User: The target is a DUF1842 domain-containing protein from Caulobacter.

Target sequence: MADDVEVCGEAAVAVQLVVGRLGMPGAPILRLELQIDGAGVNGVAEINQAVIGGRHRFEVSGEVGQAEQGRQIALSGQFTPAGQPPADFTAVLSVDDDWSGTGRFDYLQTHVQNVPVKAEG

Starting minibinder: NHYDFEFASAEDEQIFSYAYNDIQYYLRLKAKYGEEELREDREEIEIQLDWFERNMGPKYPAQYAFLRRLFSQ

This is the structural model for those sequences.
Amino acid sequence: MADDVEVCGEAAVAVQLVVGRLGMPGAPILRLELQIDGAGVNGVAEINQAVIGGRHRFEVSGEVGQAEQGRQIALSGQFTPAGQPPADFTAVLSVDDDWSGTGRFDYLQTHVQNVPVKAEG
Amino acid sequence: NHYDFEFASAEDEQIFSYAYNDIQYYLRLKAKYGEEELREDREEIEIQLDWFERNMGPKYPAQYAFLRRLFSQ
Repeated sequence: MADDVEVCGEAAVAVQLVVGRLGMPGAPILRLELQIDGAGVNGVAEINQAVIGGRHRFEVSGEVGQAEQGRQIALSGQFTPAGQPPADFTAVLSVDDDWSGTGRFDYLQTHVQNVPVKAEG
Repeated sequence: NHYDFEFASAEDEQIFSYAYNDIQYYLRLKAKYGEEELREDREEIEIQLDWFERNMGPKYPAQYAFLRRLFSQ
């Protein structure tokens, strides 16, 4: 569950999100630990995949914008897979006030589209 | 994408692409490290392909056969 973590001035939001289709072997799962302060977002992403070298943990940053029924979160980051050059990561999430919705993320040659987003906790 | 398959939905194609991409990554690792070091990876792909056969195979038998041939390289 997301909670306010700031004690002075405007409250920031800390949230943990899971993006992907759980229960499907081989489907990439994105886990996010985000700190949202105003329109800014910073955090850590972890992509979990079945093949060796498929677990990637790296910093992300981005922006939160208004959507018709909640928030749109756009994230980017970079990671270095084993034995490969640095690769870009991007994600766009559309979530309601309960942090539920749909999202997409792209890394390496993998394009994950239109998958569930939910808060973890 | 170096395949020319039709899918009934974007979701079905996405599911196929997960297996395709995992196998391609495995083949790169096999070429670099050899097959012996990748036993657990092979087992995980077998689980993935068994799932694909059961859930997607009746609808996409050619796509399943293709993934098996690719994995056997």

Every structure and effect discussed here is computed by a prediction model, not measured.

Binder E11, in helix 1, and D41, in helix 2, have no known contacts, since the starting design cannot be reliably placed. Do E11S and D41F give better predicted affinity?

Reply: No, poorer predicted affinity. This variant cannot be placed either, so contacts offer no explanation. The starting design remains the incumbent.

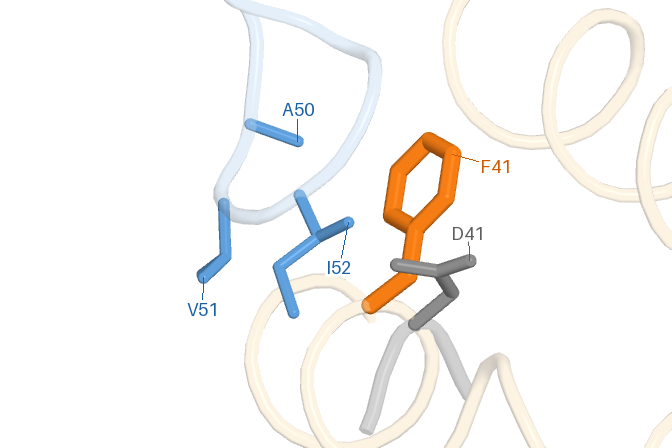
D41F is shown with target A50, V51 and I52, with the old side chain gray, the new one orange and target residues blue. Each close-up shows one of several predicted models, with close polar atoms joined by dashes; a bond that most other predictions lack is treated as absent in the text.

User: Tell me whether E11F alone affects binding.

Reply: It seems to: predicted binding improves, making this the incumbent. The binder now has a defined position, with F11 against target R21 and M24. The ring probably suits methionine and arginine's hydrocarbon stem.

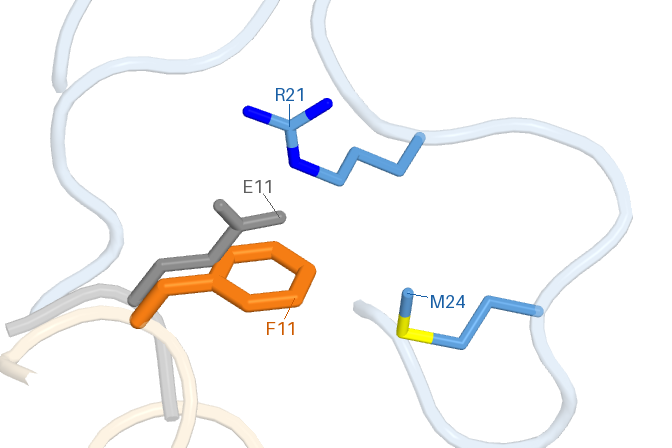
E11F is shown with target R21 and M24.

User: Binder L29, in helix 1, grazes target V51. Tighter or looser binding after L29Y?

Reply: Looser, as modelled. The binder's placement becomes uncertain again, leaving the cause unclear.

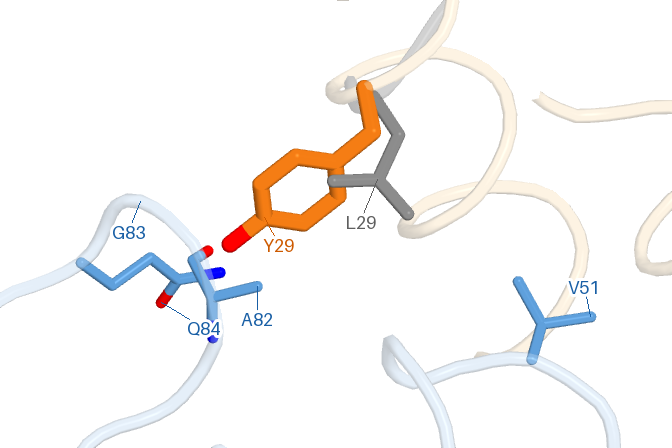
L29Y is overlaid on the earlier pose beside target V51, A82, G83 and Q84.

User: Binder F11 rests on target R21 and M24, and binder I47, in helix 2, on target P25. Would the F11R, I47L variant bind less well than the incumbent?

Reply: Yes, less well by prediction, with no dependable pose. Arginine might repel target R21, though I47L could also contribute.

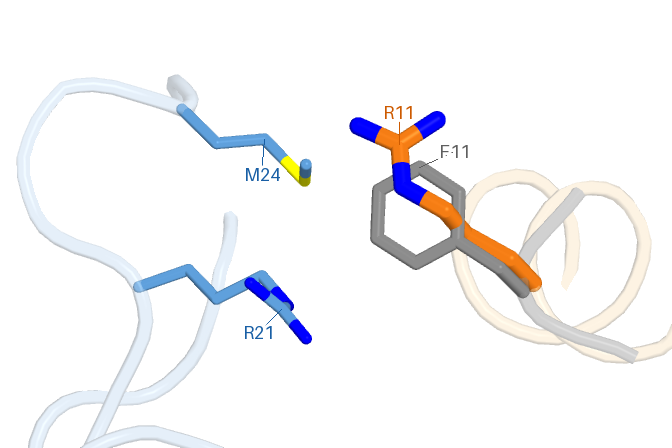
F11R is shown with target R21 and M24.

User: Binder D22, in helix 1, hydrogen-bonds to target Q49, and both D22 and D41 contact target V51. Would the D22R, D41N variant bind better or worse?

Reply: Far worse than the incumbent, the prediction says, and it cannot be placed. A long, positive arginine may not fit where aspartate does, but the edits are not separated.

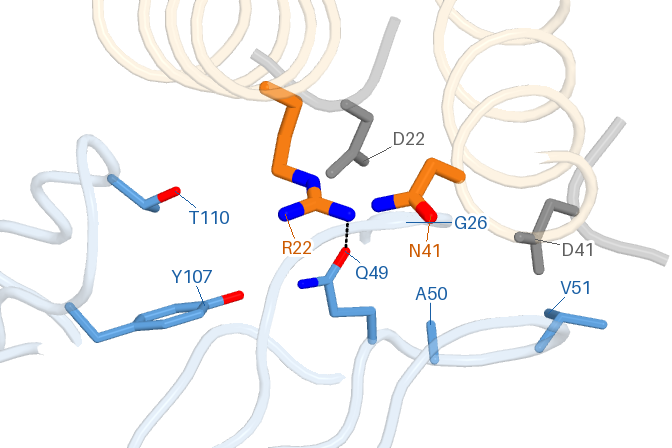
D22R and D41N are shown with target G26, Q49, A50 and V51.

User: In helix 1, binder Y25 leans on target V51, and binder Y33 brushes target A82 and G83. Do Y25E and Y33I give better affinity?

Reply: No, poorer predicted affinity, and the pose becomes unreliable. Trading a ring for a charge beside the nonpolar target V51 may hurt, though Y33I could share the blame.

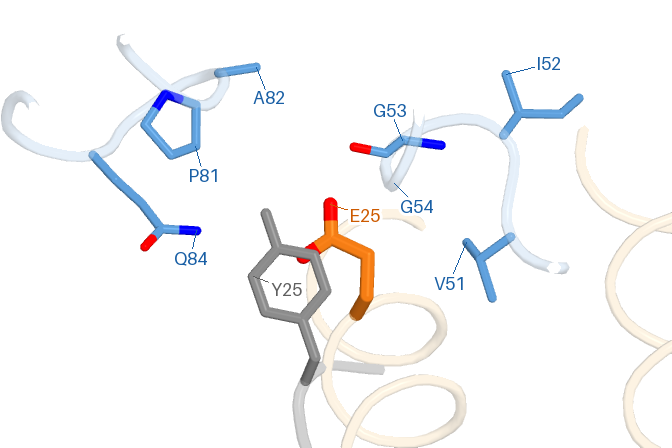
Y25E is shown with target V51, I52, G53 and G54.

User: Binder Y18, in helix 1, lies against target A27, P28 and V112, and binder F11 against target R21 and M24. Tell me whether F11D and Y18W affect binding.

Reply: They seem to: predicted binding improves greatly, and both edits enter the incumbent. D11 forms a salt bridge with target R21. W18 keeps tyrosine's partners and adds a hydrogen bond to the target H111 backbone. Either new interaction could underlie the gain.

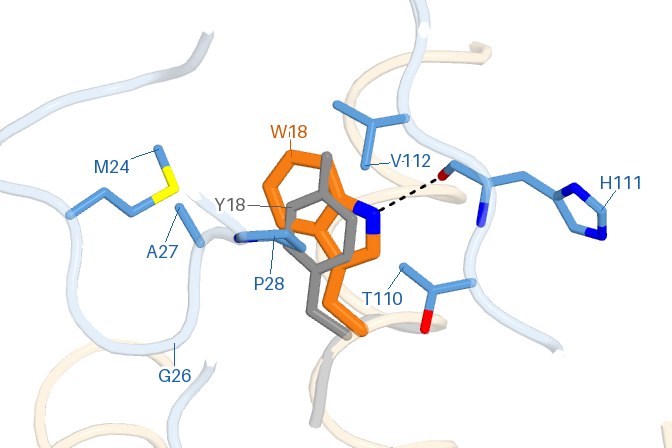
Y18W is shown with target A27, P28, H111 and V112.

User: Tighter or looser binding after W18F replaces that tryptophan?

Reply: Looser, by prediction. F18 sits against target M24, A27, P28 and V112, but the bond to target H111 disappears, as does one from binder N21 to the target Q109 backbone. Phenylalanine lacks tryptophan's ring NH, which suggests that hydrogen bonding matters here alongside packing.

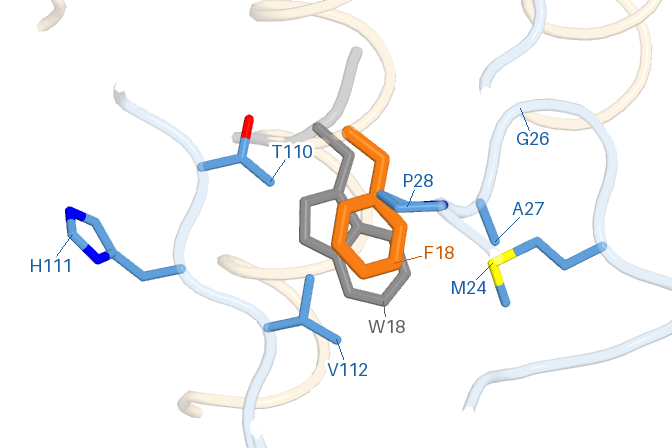
W18F is shown with target M24, A27, P28, H111 and V112.

User: Binder W18 bonds to target H111, and binder D22 to target Q49. Would the W18Y, D22N variant bind less well than the incumbent?

Reply: Yes, less well, as modelled. Y18 packs much as phenylalanine does and also misses target H111. N22 keeps the bond to target Q49 and adds one to the target G26 backbone. Losing tryptophan is the likelier cause, given W18F.

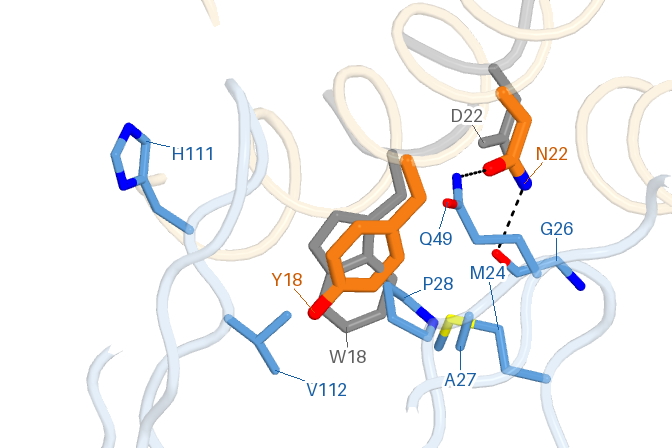
W18Y and D22N are shown with target G26, P28, Q49 and H111.

User: Binder D41 contacts target V51 and I52, hydrogen-bonding to the latter's backbone, and binder I47 rests on target P25. Would the D41I, I47L variant bind better or worse?

Reply: It is expected to bind worse. L47 still meets target P25, but I41 only skims target V51. Binder D11 trades its salt bridge for a hydrogen bond to target N114, and binder N21 loses its bond. Isoleucine's side chain cannot hydrogen-bond to the target loop, which may let the binder shift.

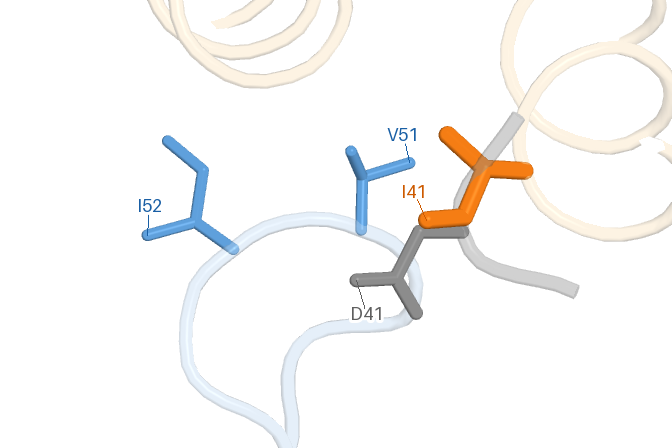
D41I is shown with target V51 and I52.

User: Binder D11 pairs with target R21, while binder D41 holds that same loop. Do D11S and D41Y give better affinity?

Reply: No, far poorer predicted affinity, without a trustworthy pose. Removing both aspartates plausibly costs two polar anchors at once, though their shares are unknown.

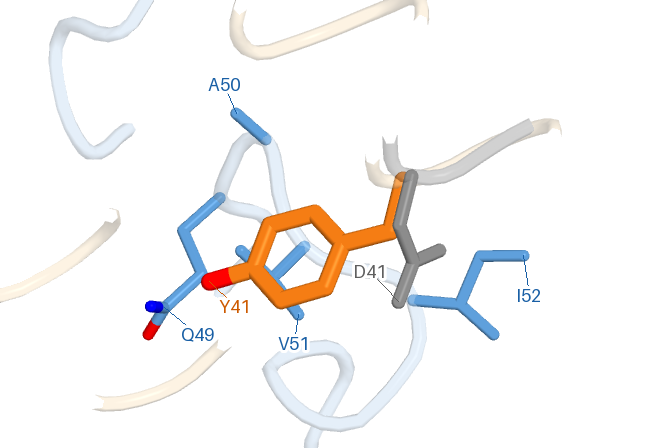
D41Y is overlaid on the earlier pose beside target Q49, A50, V51 and I52.

User: Binder L29 still just reaches target V51. Tell me whether L29Y affects binding in this incumbent.

Reply: It doesn't appear to: predicted binding is about equal, so leucine stays. Y29 contacts target I52 and hydrogen-bonds to target Q84, without evident benefit. The same edit hurts the earlier incumbent, so its effect seems to depend on the surrounding sequence.

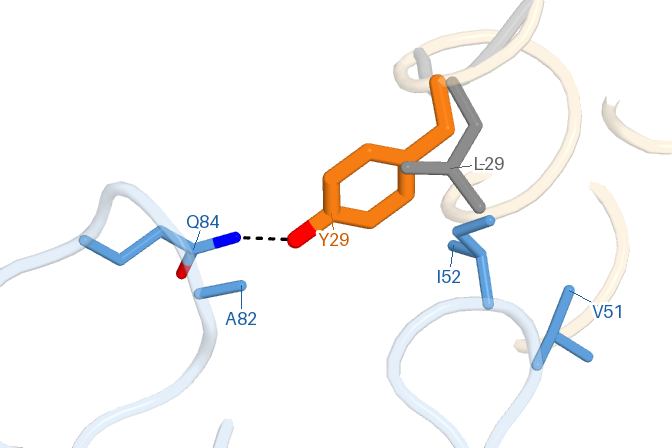
L29Y is shown with target V51, I52, A82 and Q84.

User: Binder Y25 lies on target V51 and G53, bonding to the G53 backbone, and binder I45, in helix 2, grazes target V51. Tighter or looser binding after Y25W and I45Y?

Reply: Looser, as computed. W25 meets target Q84 instead, while Y45 settles against target V51 and I52. Losing the backbone bond from Y25 may outweigh that extra packing.

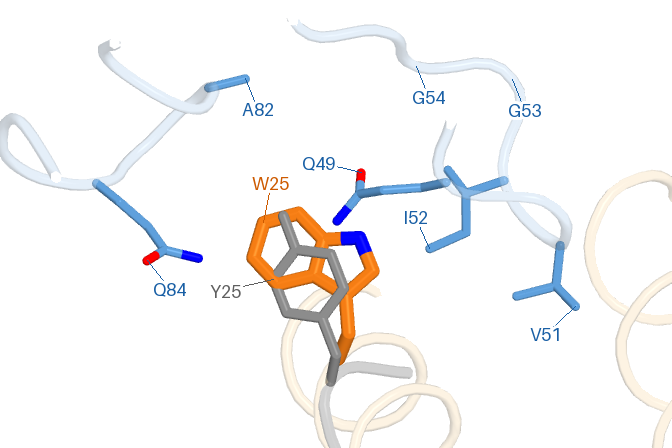
Y25W is shown with target V51, G53 and Q84.

User: Binder D22 bonds to target Q49, and binder K32, in helix 1, brushes target G83. Would the D22N, K32R variant bind less well?

Reply: No, it is predicted to bind better, and becomes the incumbent. N22 bonds to the target G26 backbone instead, while R32 only skims target A82 and G83. Binder Y25 gains contact with target Q49, and binder Y33 and L38 with target I52, although binder D41 and E44 each lose some packing. Asparagine can donate a hydrogen bond, which may help reseat the binder, but neither edit is tested alone.

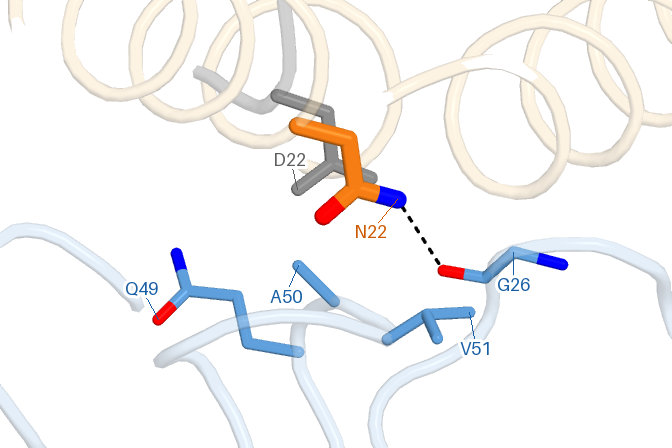
D22N is shown with target G26, Q49, A50 and V51.

User: Binder L38, in helix 2, rests on target I52, and binder D41 now contacts target V51 and bonds to its backbone. Would the L38K, D41E variant bind better or worse?

Reply: Worse than the incumbent, by prediction. K38 makes no lasting contact, E41 touches target V51 without the bond, and binder Y33 leaves target I52. Lysine probably suits this nonpolar spot poorly, and glutamate may be too long to reach the backbone properly.

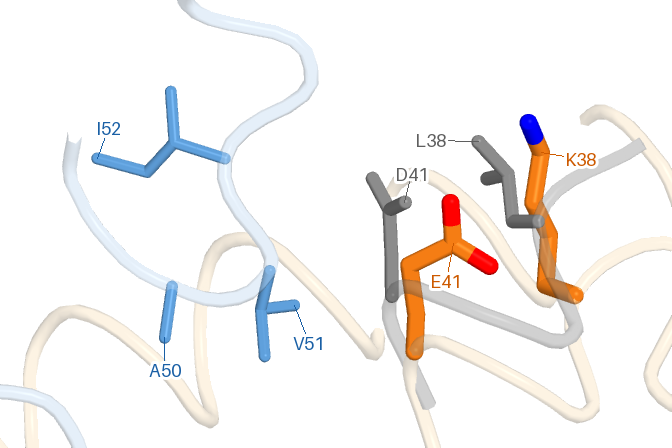
D41E and L38K are shown with target A50, V51 and I52.

User: Binder R32 lightly touches target A82 and G83, and binder D41 holds target V51. Do R32E and D41N give better affinity?

Reply: No, poorer predicted affinity. E32 has no stable partner, and N41 moves its packing and backbone bond to target I52. Binder Y25 and Y33 lose their contacts with target Q49 and I52, respectively. Either the charge reversal or the altered grip on the loop could be responsible.

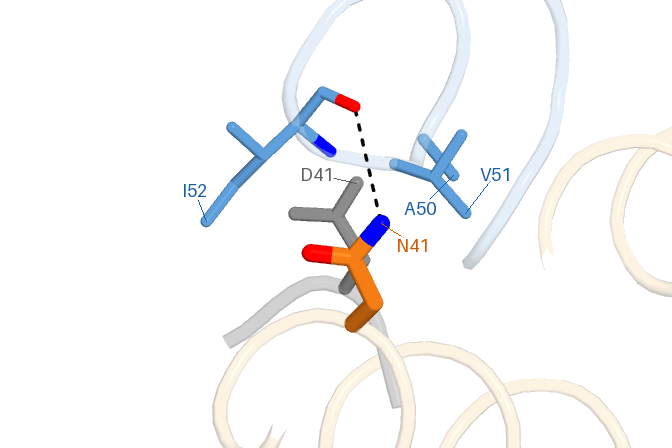
D41N is shown with target A50, V51 and I52.

User: Which design is best overall?

Reply: The one carrying E11D, Y18W, D22N and K32R, which is predicted to bind far better than the start, with a confidently modelled interface.

Final sequence: NHYDFEFASADDEQIFSWAYNNIQYYLRLKARYGEEELREDREEIEIQLDWFERNMGPKYPAQYAFLRRLFSQ

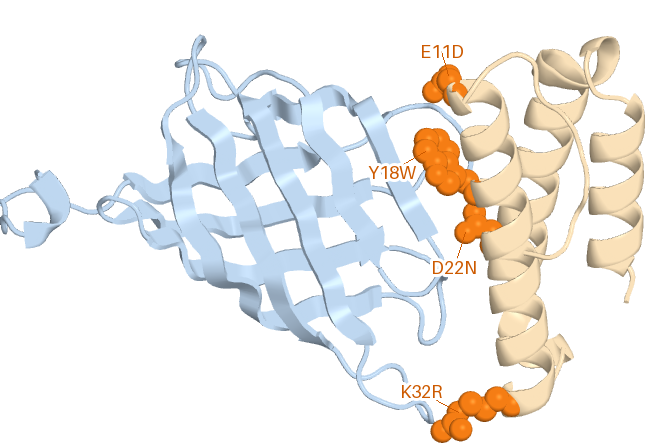
The final complex is shown with the target pale blue, the binder pale orange and side chains that differ from the start as orange spheres.

User: What does this target want from a binder?

Reply: The predictions favor packing against the target's loops, combined with hydrogen bonds to its backbone. On binder helix 1, the best-supported choice is tryptophan at 18, covering target M24, A27, P28 and V112 while bonding to H111. They also favor aspartate at 11 facing target R21, tyrosine at 25 bonding to target G53, and asparagine at 22 bonding to target G26, accompanied by arginine at 32. Binder Q14 and N21 add backbone bonds to target Q113 and Q109.

On helix 2, they favor aspartate at 41 beside target V51: every variant replacing it fares worse, though each carries a second edit. Nonpolar and aromatic side chains complete the interface, with binder Y33 and L38 on target I52, and binder I15, I47 and W51 around target M24 and P25.

The predictions disfavor smaller rings at binder position 18. On the weaker evidence of paired edits, they also disfavor arginine at 11 or 22, serine at 11, glutamate or tryptophan at 25, glutamate at 32 and lysine at 38.